The binder covers a face of β-strands on its target, a DUF4783 domain-containing protein from Bacteroidota, together with the target's N-terminal segment. Aromatic and aliphatic side chains lie across this surface, bordered by charged ones. The binder is a nanobody of 122 residues. Every structure and binding outcome described here is a computed prediction, not a measurement.

Target sequence: MVMAFMSQPTQAQDLTAKIAAAIRTANAKELGNHFNQTLDLRTPDSEGTYSKVQAEMIVKSFFSKYPPASYTQNHQGKSNDGSQYAIGVYKSGKHSFRTYYLVKNIGGKPVIHQLKFESED

Starting nanobody: QVQLVESGGGVVQAGGSLRLSCAASGSIRRFLTAAWYRQAPGNVRRLVAAILVFGWLTNYEDSVRGRFTISRDNAENTVSLQMNSLKPEDTAIYYCNVSKNVDAGPLKGSSWGQGTQVTVSS

This is the structural model for those sequences.
């Protein structure tokens, strides 16, 4: 039986650790350093395909409105094409957001192609 | 437990298209993956396409890549499979699946529908 996706240990040795740290510290600049030139982004107030610069500003606004109390990555792994994904939970006060991001290699450089913060409230 | 009901199967000529739909009785957000599997007579059930329930990442069996598109709508608790350029070898019973696992396959923490027949004639 062929598996749908491959799982990896929750303690990543690469970009996923840097992404988690940037989210936990509300560091939109550091997170944005890993964005592709365009990326799919969803927050409670915005959804679409944005430039790297626009996405950084949207994430900065999200972190400002919903400062992180905690962030935990619950699941991560790879697709058959080597793309890496992670799913986690972001908590801010009484709010809880399910998080998702996808990292692809572009020209040998791993970059964030997709990022989502969706309310679980 | 989530109940899954597939629909949209039928008989179609080679080269034709079908869209399969899978309606869930409850929230599919509790699962990590949603998928379509198929089983031809005398064969084991095999993965056709999978999607992360929360995200946009997909995976496809090589023989359907470029022809089939899996999608889901978490608000409507549905999973869909758009099947284009159908071939006689696509003839099978198609099953919808949701699972709490990504690396263990659909057998652990998963739910299945009863299947819908797709028949592609020459």
């Amino acid at each position: 039986m062929v598996m749908a996706f491959m799982s990896q240990p929750t303690q990543a040795q690469d970009l996923t650790a840097k992404i988690a740290a940037a989210i936990r510290t509300a560091n939109a600049k550091e997170l944005g350093n890993h964005f592709n030139q365009t990326l799919d982004l969803r927050t409670p107030d915005s959804e679409g395909t944005y430039s790297k610069v626009q996405a950084e500003m949207i994430v900065k606004s999200f972190f400002s409105k919903y400062p992180p109390a905690s962030y935990t990555q619950n699941h991560q792994g790879k697709s058959n094409d080597g793309s890496q994904y992670a799913i986690g939970v972001y908590k801010s006060g009484k709010h809880s957001f399910r998080t998702y991001y996808l990292v692809k290699n572009i020209g040998g450089k791993p970059v964030i192609h997709q990022l989502k913060f969706e309310s679980e409230d | 437990q989530v109940q899954l009901v597939e629909s949209g199967g039928g008989v179609v000529q080679a080269g034709g298209s079908l869209r399969l739909s899978c309606a869930a009785s409850g929230s599919i957000r509790r699962f990590l993956t949603a998928a379509w599997y198929r089983q031809a007579p005398g064969n084991v059930r095999r993965l056709v396409a999978a999607i992360l329930v929360f995200g946009w990442l997909t995976n496809y069996e090589d023989s359907v890549r470029g022809r089939f598109t899996i999608s889901r709508d978490n608000a409507e608790n549905t999973v869909s499979l758009q099947m284009n350029s159908l071939k006689p070898e696509d003839t099978a019973i198609y099953y919808c699946n949701v699972s709490k696992n990504v690396d263990a396959g659909p057998l652990k923490g998963s739910s299945w529908g009863q299947g819908t027949q797709v028949t592609v004639s020459s």

Residues are numbered sequentially along each chain, not by an antibody numbering scheme. At the start, the binder's CDR2 loop lies across the strands, with L52, F54, W56 and L57 against target residues that include F5, Y85, Y100 and K116. In CDR1, R29 forms a salt bridge with target E118, while CDR3 meets the N-terminal segment. Each trial mutates the running best, initially this starting design.

## Trial 1: G55T, L57N and V102I

Together, G55T and L57N in CDR2 and V102I in CDR3 are predicted to be harmful. Binder G55 and V102 only graze the target beforehand, but L57 rests against target F5, S79, Y85 and L102. A polar asparagine may suit that largely hydrophobic patch poorly. However, the variant has no reliable modelled placement, and no single mutation can be blamed.

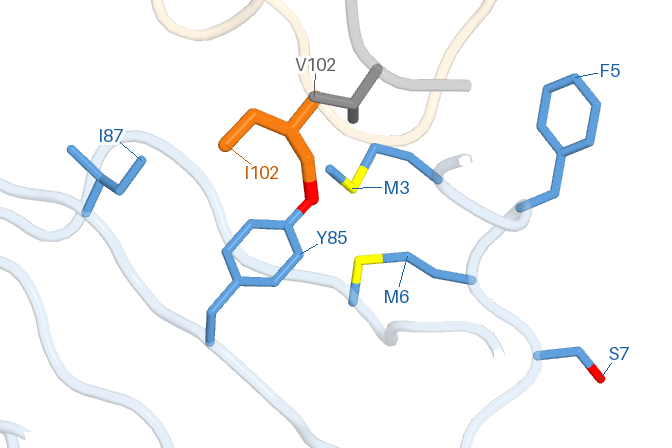
V102I is shown with the old side chain in gray, the new one in orange and target residues, including F5, Y85 and I87, in blue. In every panel, a dashed line is a polar contact in that particular model; only those that persist from model to model count as bonds in the text.

## Trial 2: G55I

With G55I alone, the nanobody is predicted to bind worse. The original glycine lies at the edge of contact with target Y100 and K116. Isoleucine adds bulk and restricts the backbone, which the loop may not accommodate with its present neighbours. The complex is too uncertain to confirm this.

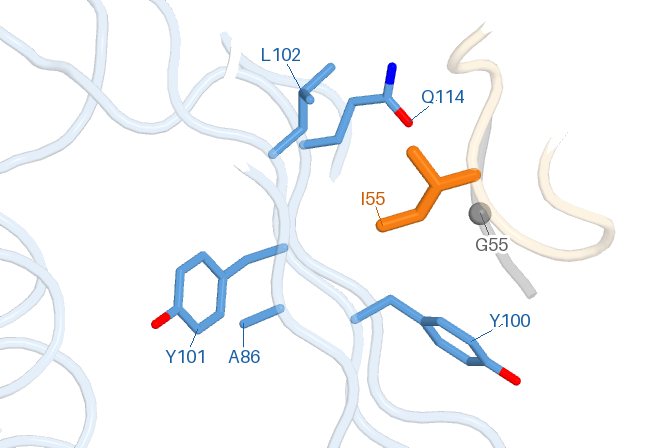
G55I is shown near target Y100, L102 and Q114.

## Trial 3: A104G

The CDR3 mutation A104G is expected to reduce affinity. The alanine only brushes target M3, and the variant cannot be positioned with confidence. Glycine might loosen the loop, but the contacts offer no explanation.

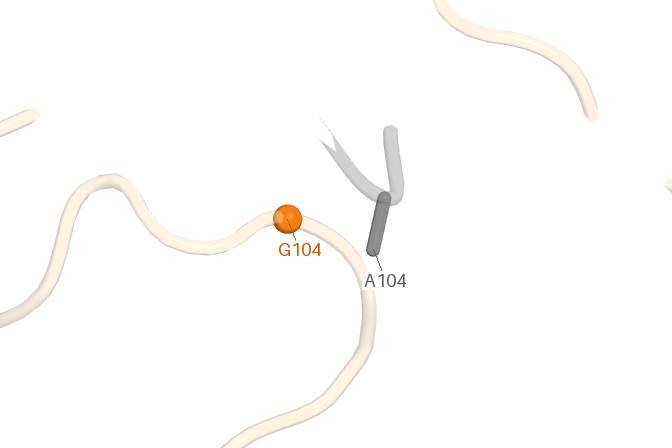
A104G is shown, with no target residue close enough to be drawn.

## Trial 4: F31I

Making F31I in CDR1 gives what is expected to be a weaker binder. The phenylalanine has only marginal contact with target R98, and no dependable complex emerges without it. The ring may help shape its own loop, though that is conjecture.

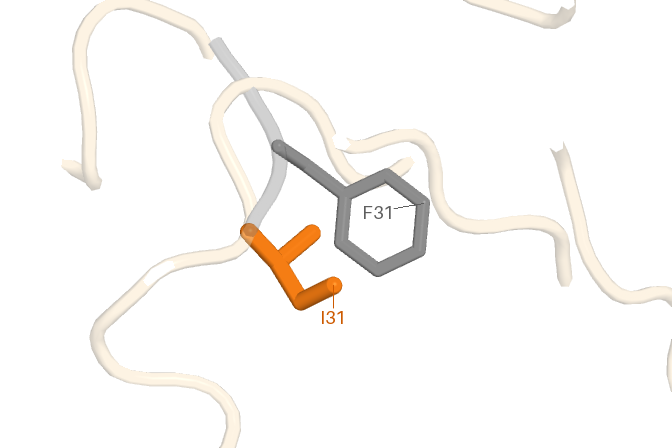
F31I is shown without target residues, as none lies near enough.

## Trial 5: T58M

When CDR2 takes the mutation T58M, the modelled interface deteriorates. The threonine scarcely reaches target F5. Methionine is longer and lacks the hydroxyl group, but the variant's placement is unresolved, so the cause remains open.

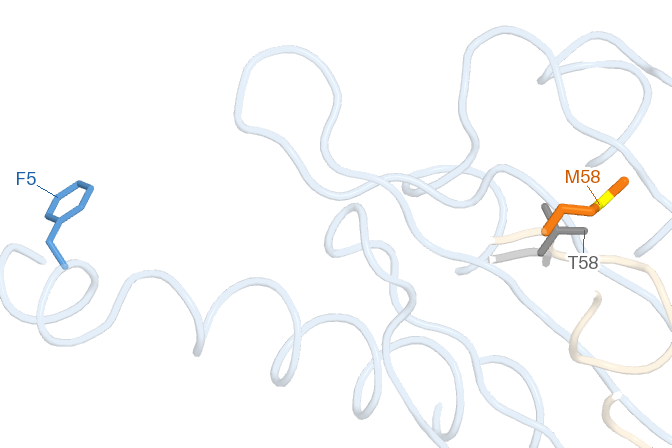
T58M is shown beside target F5.

## Trial 6: L52I, F54I and A104P

The combination of L52I and F54I in CDR2 with A104P in CDR3 is predicted to bind worse. Beforehand, binder L52 lies against target F5, Y85 and Y100, while F54 spans target R98, T99, Y100, K116 and E118. A104 is peripheral, although proline would constrain its loop. Without a trustworthy complex, the three effects cannot be separated. The starting design remains the running best.

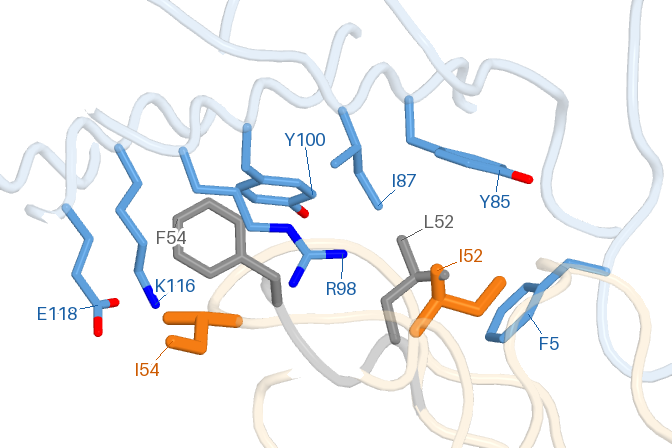
F54I and L52I are shown near target F5, Y85, Y100 and K116, with the variant laid onto the earlier design's pose.

## Trial 7: F54I, G55I and L57V

With F54I, G55I and L57V together in CDR2, the modelled interface improves, and this variant becomes the running best. Binder I54 gives up target R98 and T99 but keeps Y100, K116 and E118, and adds a backbone hydrogen bond to K116. I55 lies against target Y85 and Y100. The shorter V57 retains target S79 and Y85 while releasing F5 and L102.

Nearby, binder L32 moves from target H75 to R98 and Y100, and binder W56 leaves Y100. Binder R29 loses its backbone hydrogen bond to target R98 and approaches the like-charged R42.

G55I is predicted to be harmful alone, so its setting matters. One plausible reading is that smaller side chains at 54 and 57 let the loop settle with I55 on the tyrosines. The credit belongs to the set.

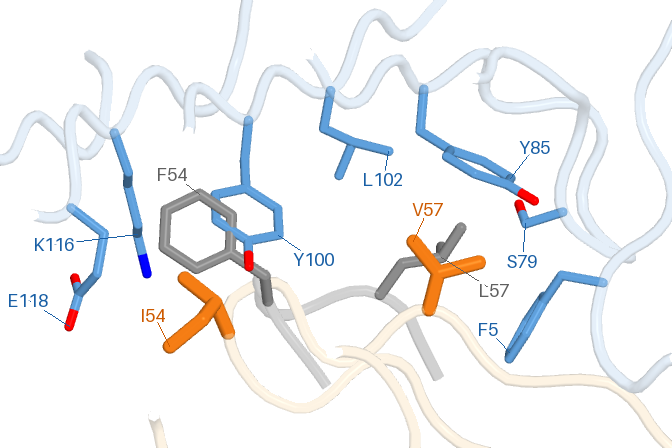
F54I and L57V are shown among target S79, Y85, Y100, K116 and E118.

## Trial 8: V102M

In CDR3, V102M is expected to enhance affinity and is carried forward. In the running best, the valine touches target F5 and H75. Methionine keeps both and also reaches target I87. Its longer, flexible side chain probably covers hydrophobic surface beyond the reach of valine.

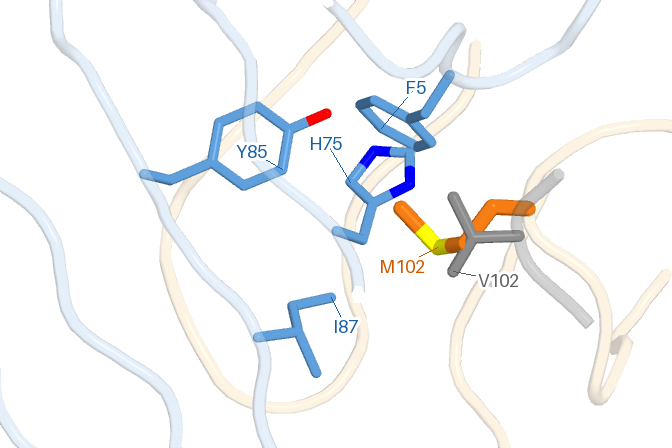
V102M is shown with target F5, H75, Y85 and I87.

## Trial 9: L32I

The CDR1 mutation L32I is predicted to be harmless, with no clear benefit. Either side chain rests on target R98, whose long hydrocarbon stem can support an aliphatic neighbour. Binder R30 gains a backbone hydrogen bond to R98, while binder I54 loses its bond to target K116. These changes may offset each other, and the running best keeps leucine.

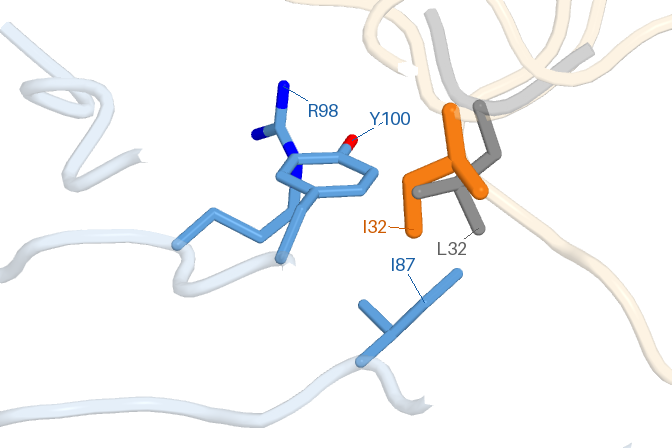
L32I is shown near target I87, R98 and Y100.

## Trial 10: R29W

R29W, also in CDR1, is expected to make a weaker binder. The arginine forms a salt bridge with target E118 despite lying near the positive target R42. Tryptophan removes both the attraction and the repulsion, and finds no lasting contact of its own. Binder T58 and N59 gain hydrogen bonds to target S79 and N80, apparently without compensating. The salt bridge seems worth the nearby like charge, so R29 stays.

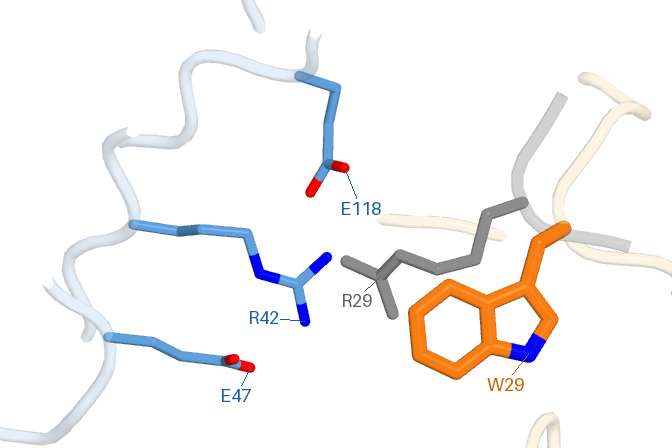
R29W is shown with target R42, E47 and E118.

## Trial 11: L52I

On its own, L52I in CDR2 is predicted to be helpful, and it joins the running best. The leucine now touches target F5 and Y85. Isoleucine keeps these and adds Y100, while binder R30 gains a backbone hydrogen bond to target R98. Moving the side chain's branch toward the backbone appears to fit this aromatic cluster more closely. L52I is also part of trial 6, a reminder that a combination's result need not apply to each member.

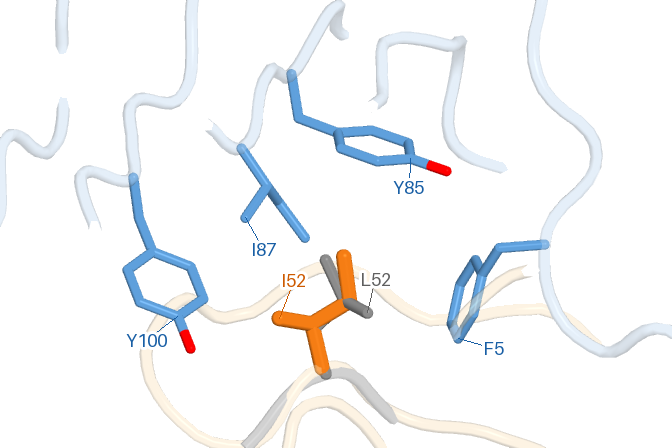
L52I is shown among target F5, Y85, I87 and Y100.

## Trial 12: M102P

With M102P in CDR3, the design is predicted to bind worse. Proline retains target H75 but loses F5 and I87. Binder V57 and D103 also lose contact with target F5 and M3, respectively, and the hydrogen bond from binder R30 to target R98 disappears. Proline's short ring probably lacks the necessary reach and may distort the loop. Methionine is retained.

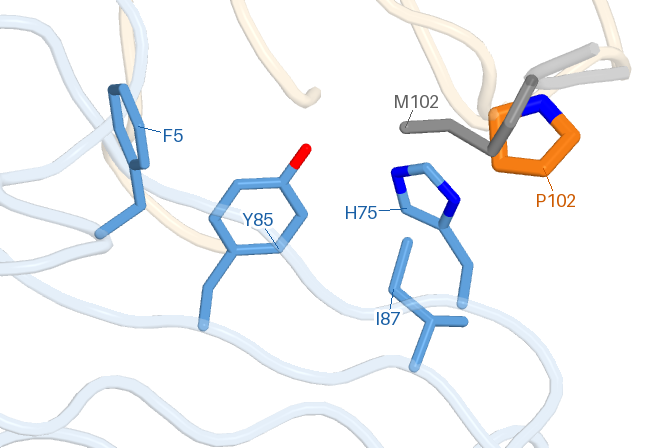
M102P is shown with target F5, H75, Y85 and I87.

## Trial 13: D103E

Lengthening an acidic CDR3 side chain with D103E leaves predicted binding essentially unchanged. Both residues touch target M3, and glutamate finds no new charged partner. The backbone hydrogen bond from binder R30 to target R98 is lost at little apparent cost. The running best keeps aspartate.

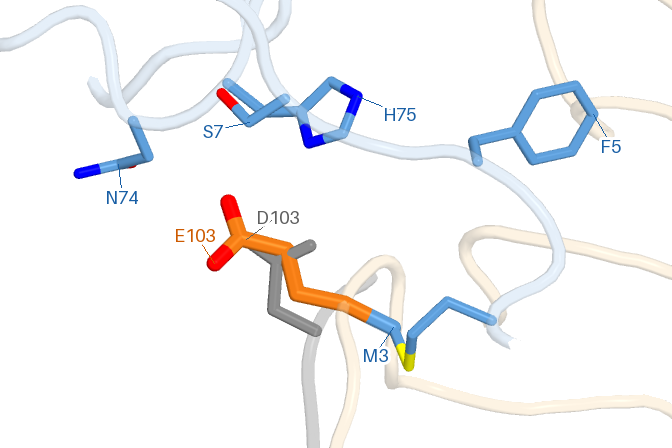
D103E is shown near target M3, F5, S7, N74 and H75.

## Trial 14: I51L

The CDR2 mutation I51L is predicted to be neutral and is not adopted. Both isomers only skim target F5, which may explain why their shape matters little here. Binder W56 gains contact with target Q114, and binder N59 gains a backbone hydrogen bond to target N80, without a clear overall effect.

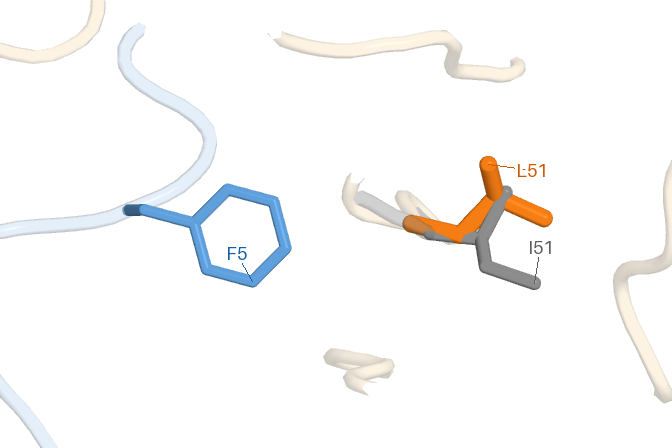
I51L is shown beside target F5.

## Trial 15: L32I with I52 present

Made again in CDR1, L32I is this time expected to enhance affinity, and it is carried forward. Leucine touches target R98 and Y100, whereas isoleucine touches only R98. Binder D103 also loses contact with target M3, so the contacts do not explain the gain. The only sequence difference from trial 9 is binder L52I, which suggests that the two positions influence each other.

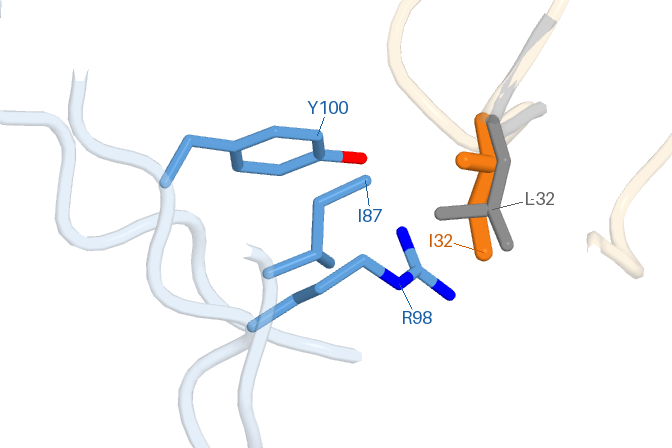
L32I is shown with target I87, R98 and Y100.

## Trial 16: W56G

After W56G in CDR2, the nanobody is predicted to bind better, and the mutation is kept. At this stage the tryptophan holds the target only through a backbone hydrogen bond to Q114. Glycine makes no persistent contact, but the neighbouring I55 now forms a backbone hydrogen bond to Q114, and binder P106 meets target M1. Removing a large ring that is no longer well packed may let the loop adopt a more comfortable shape.

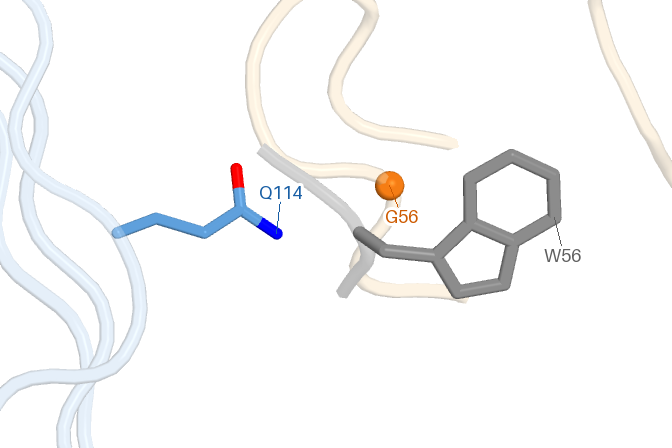
W56G is shown beside target Q114.

## The final design

The overall best design carries L32I, L52I, F54I, G55I, W56G, L57V and V102M. It is predicted to bind far better than the starting nanobody, and its interface is modelled with confidence.

Final nanobody: QVQLVESGGGVVQAGGSLRLSCAASGSIRRFITAAWYRQAPGNVRRLVAAIIVIIGVTNYEDSVRGRFTISRDNAENTVSLQMNSLKPEDTAIYYCNVSKNMDAGPLKGSSWGQGTQVTVSS

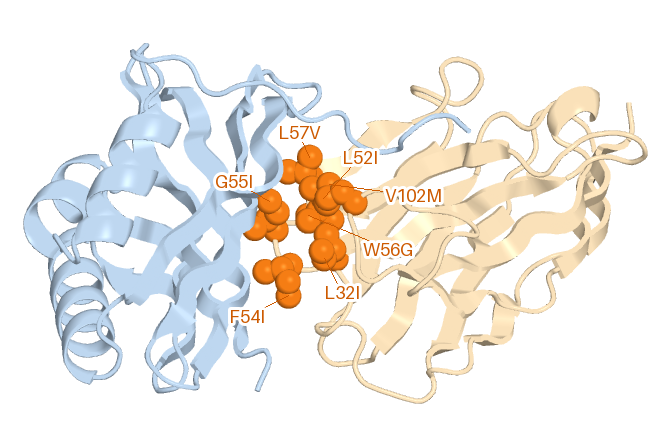
The whole final complex is shown with the target in pale blue, the binder in pale orange and side chains that differ from the start as orange spheres.

## What the target wants

The predictions favor compact, branched hydrophobic side chains in CDR2. Binder I52 sits among target F5, Y85, I87 and Y100, while I54, I55 and V57, introduced as a set, extend the coverage from S79 to K116 and E118. In this reshaped loop, glycine is preferred to tryptophan at 56.

Around that core, the predictions favor a long, flexible hydrophobic residue at binder 102, reaching target F5, H75 and I87, and arginine at binder 29, paired with target E118. Isoleucine at binder 32, against target R98, is favored once I52 is present. Binder T33, A50 and N59 also surround target F5, and binder R65 hydrogen-bonds to target N80. Binder positions 51 and 103 tolerate the conservative changes tried.

The models disfavor tryptophan at binder 29, proline at 102, and isoleucine at 55 in the otherwise unchanged loop. They also disfavor F31I, T58M and A104G in the starting design, so a residue with little target contact is not necessarily free to change.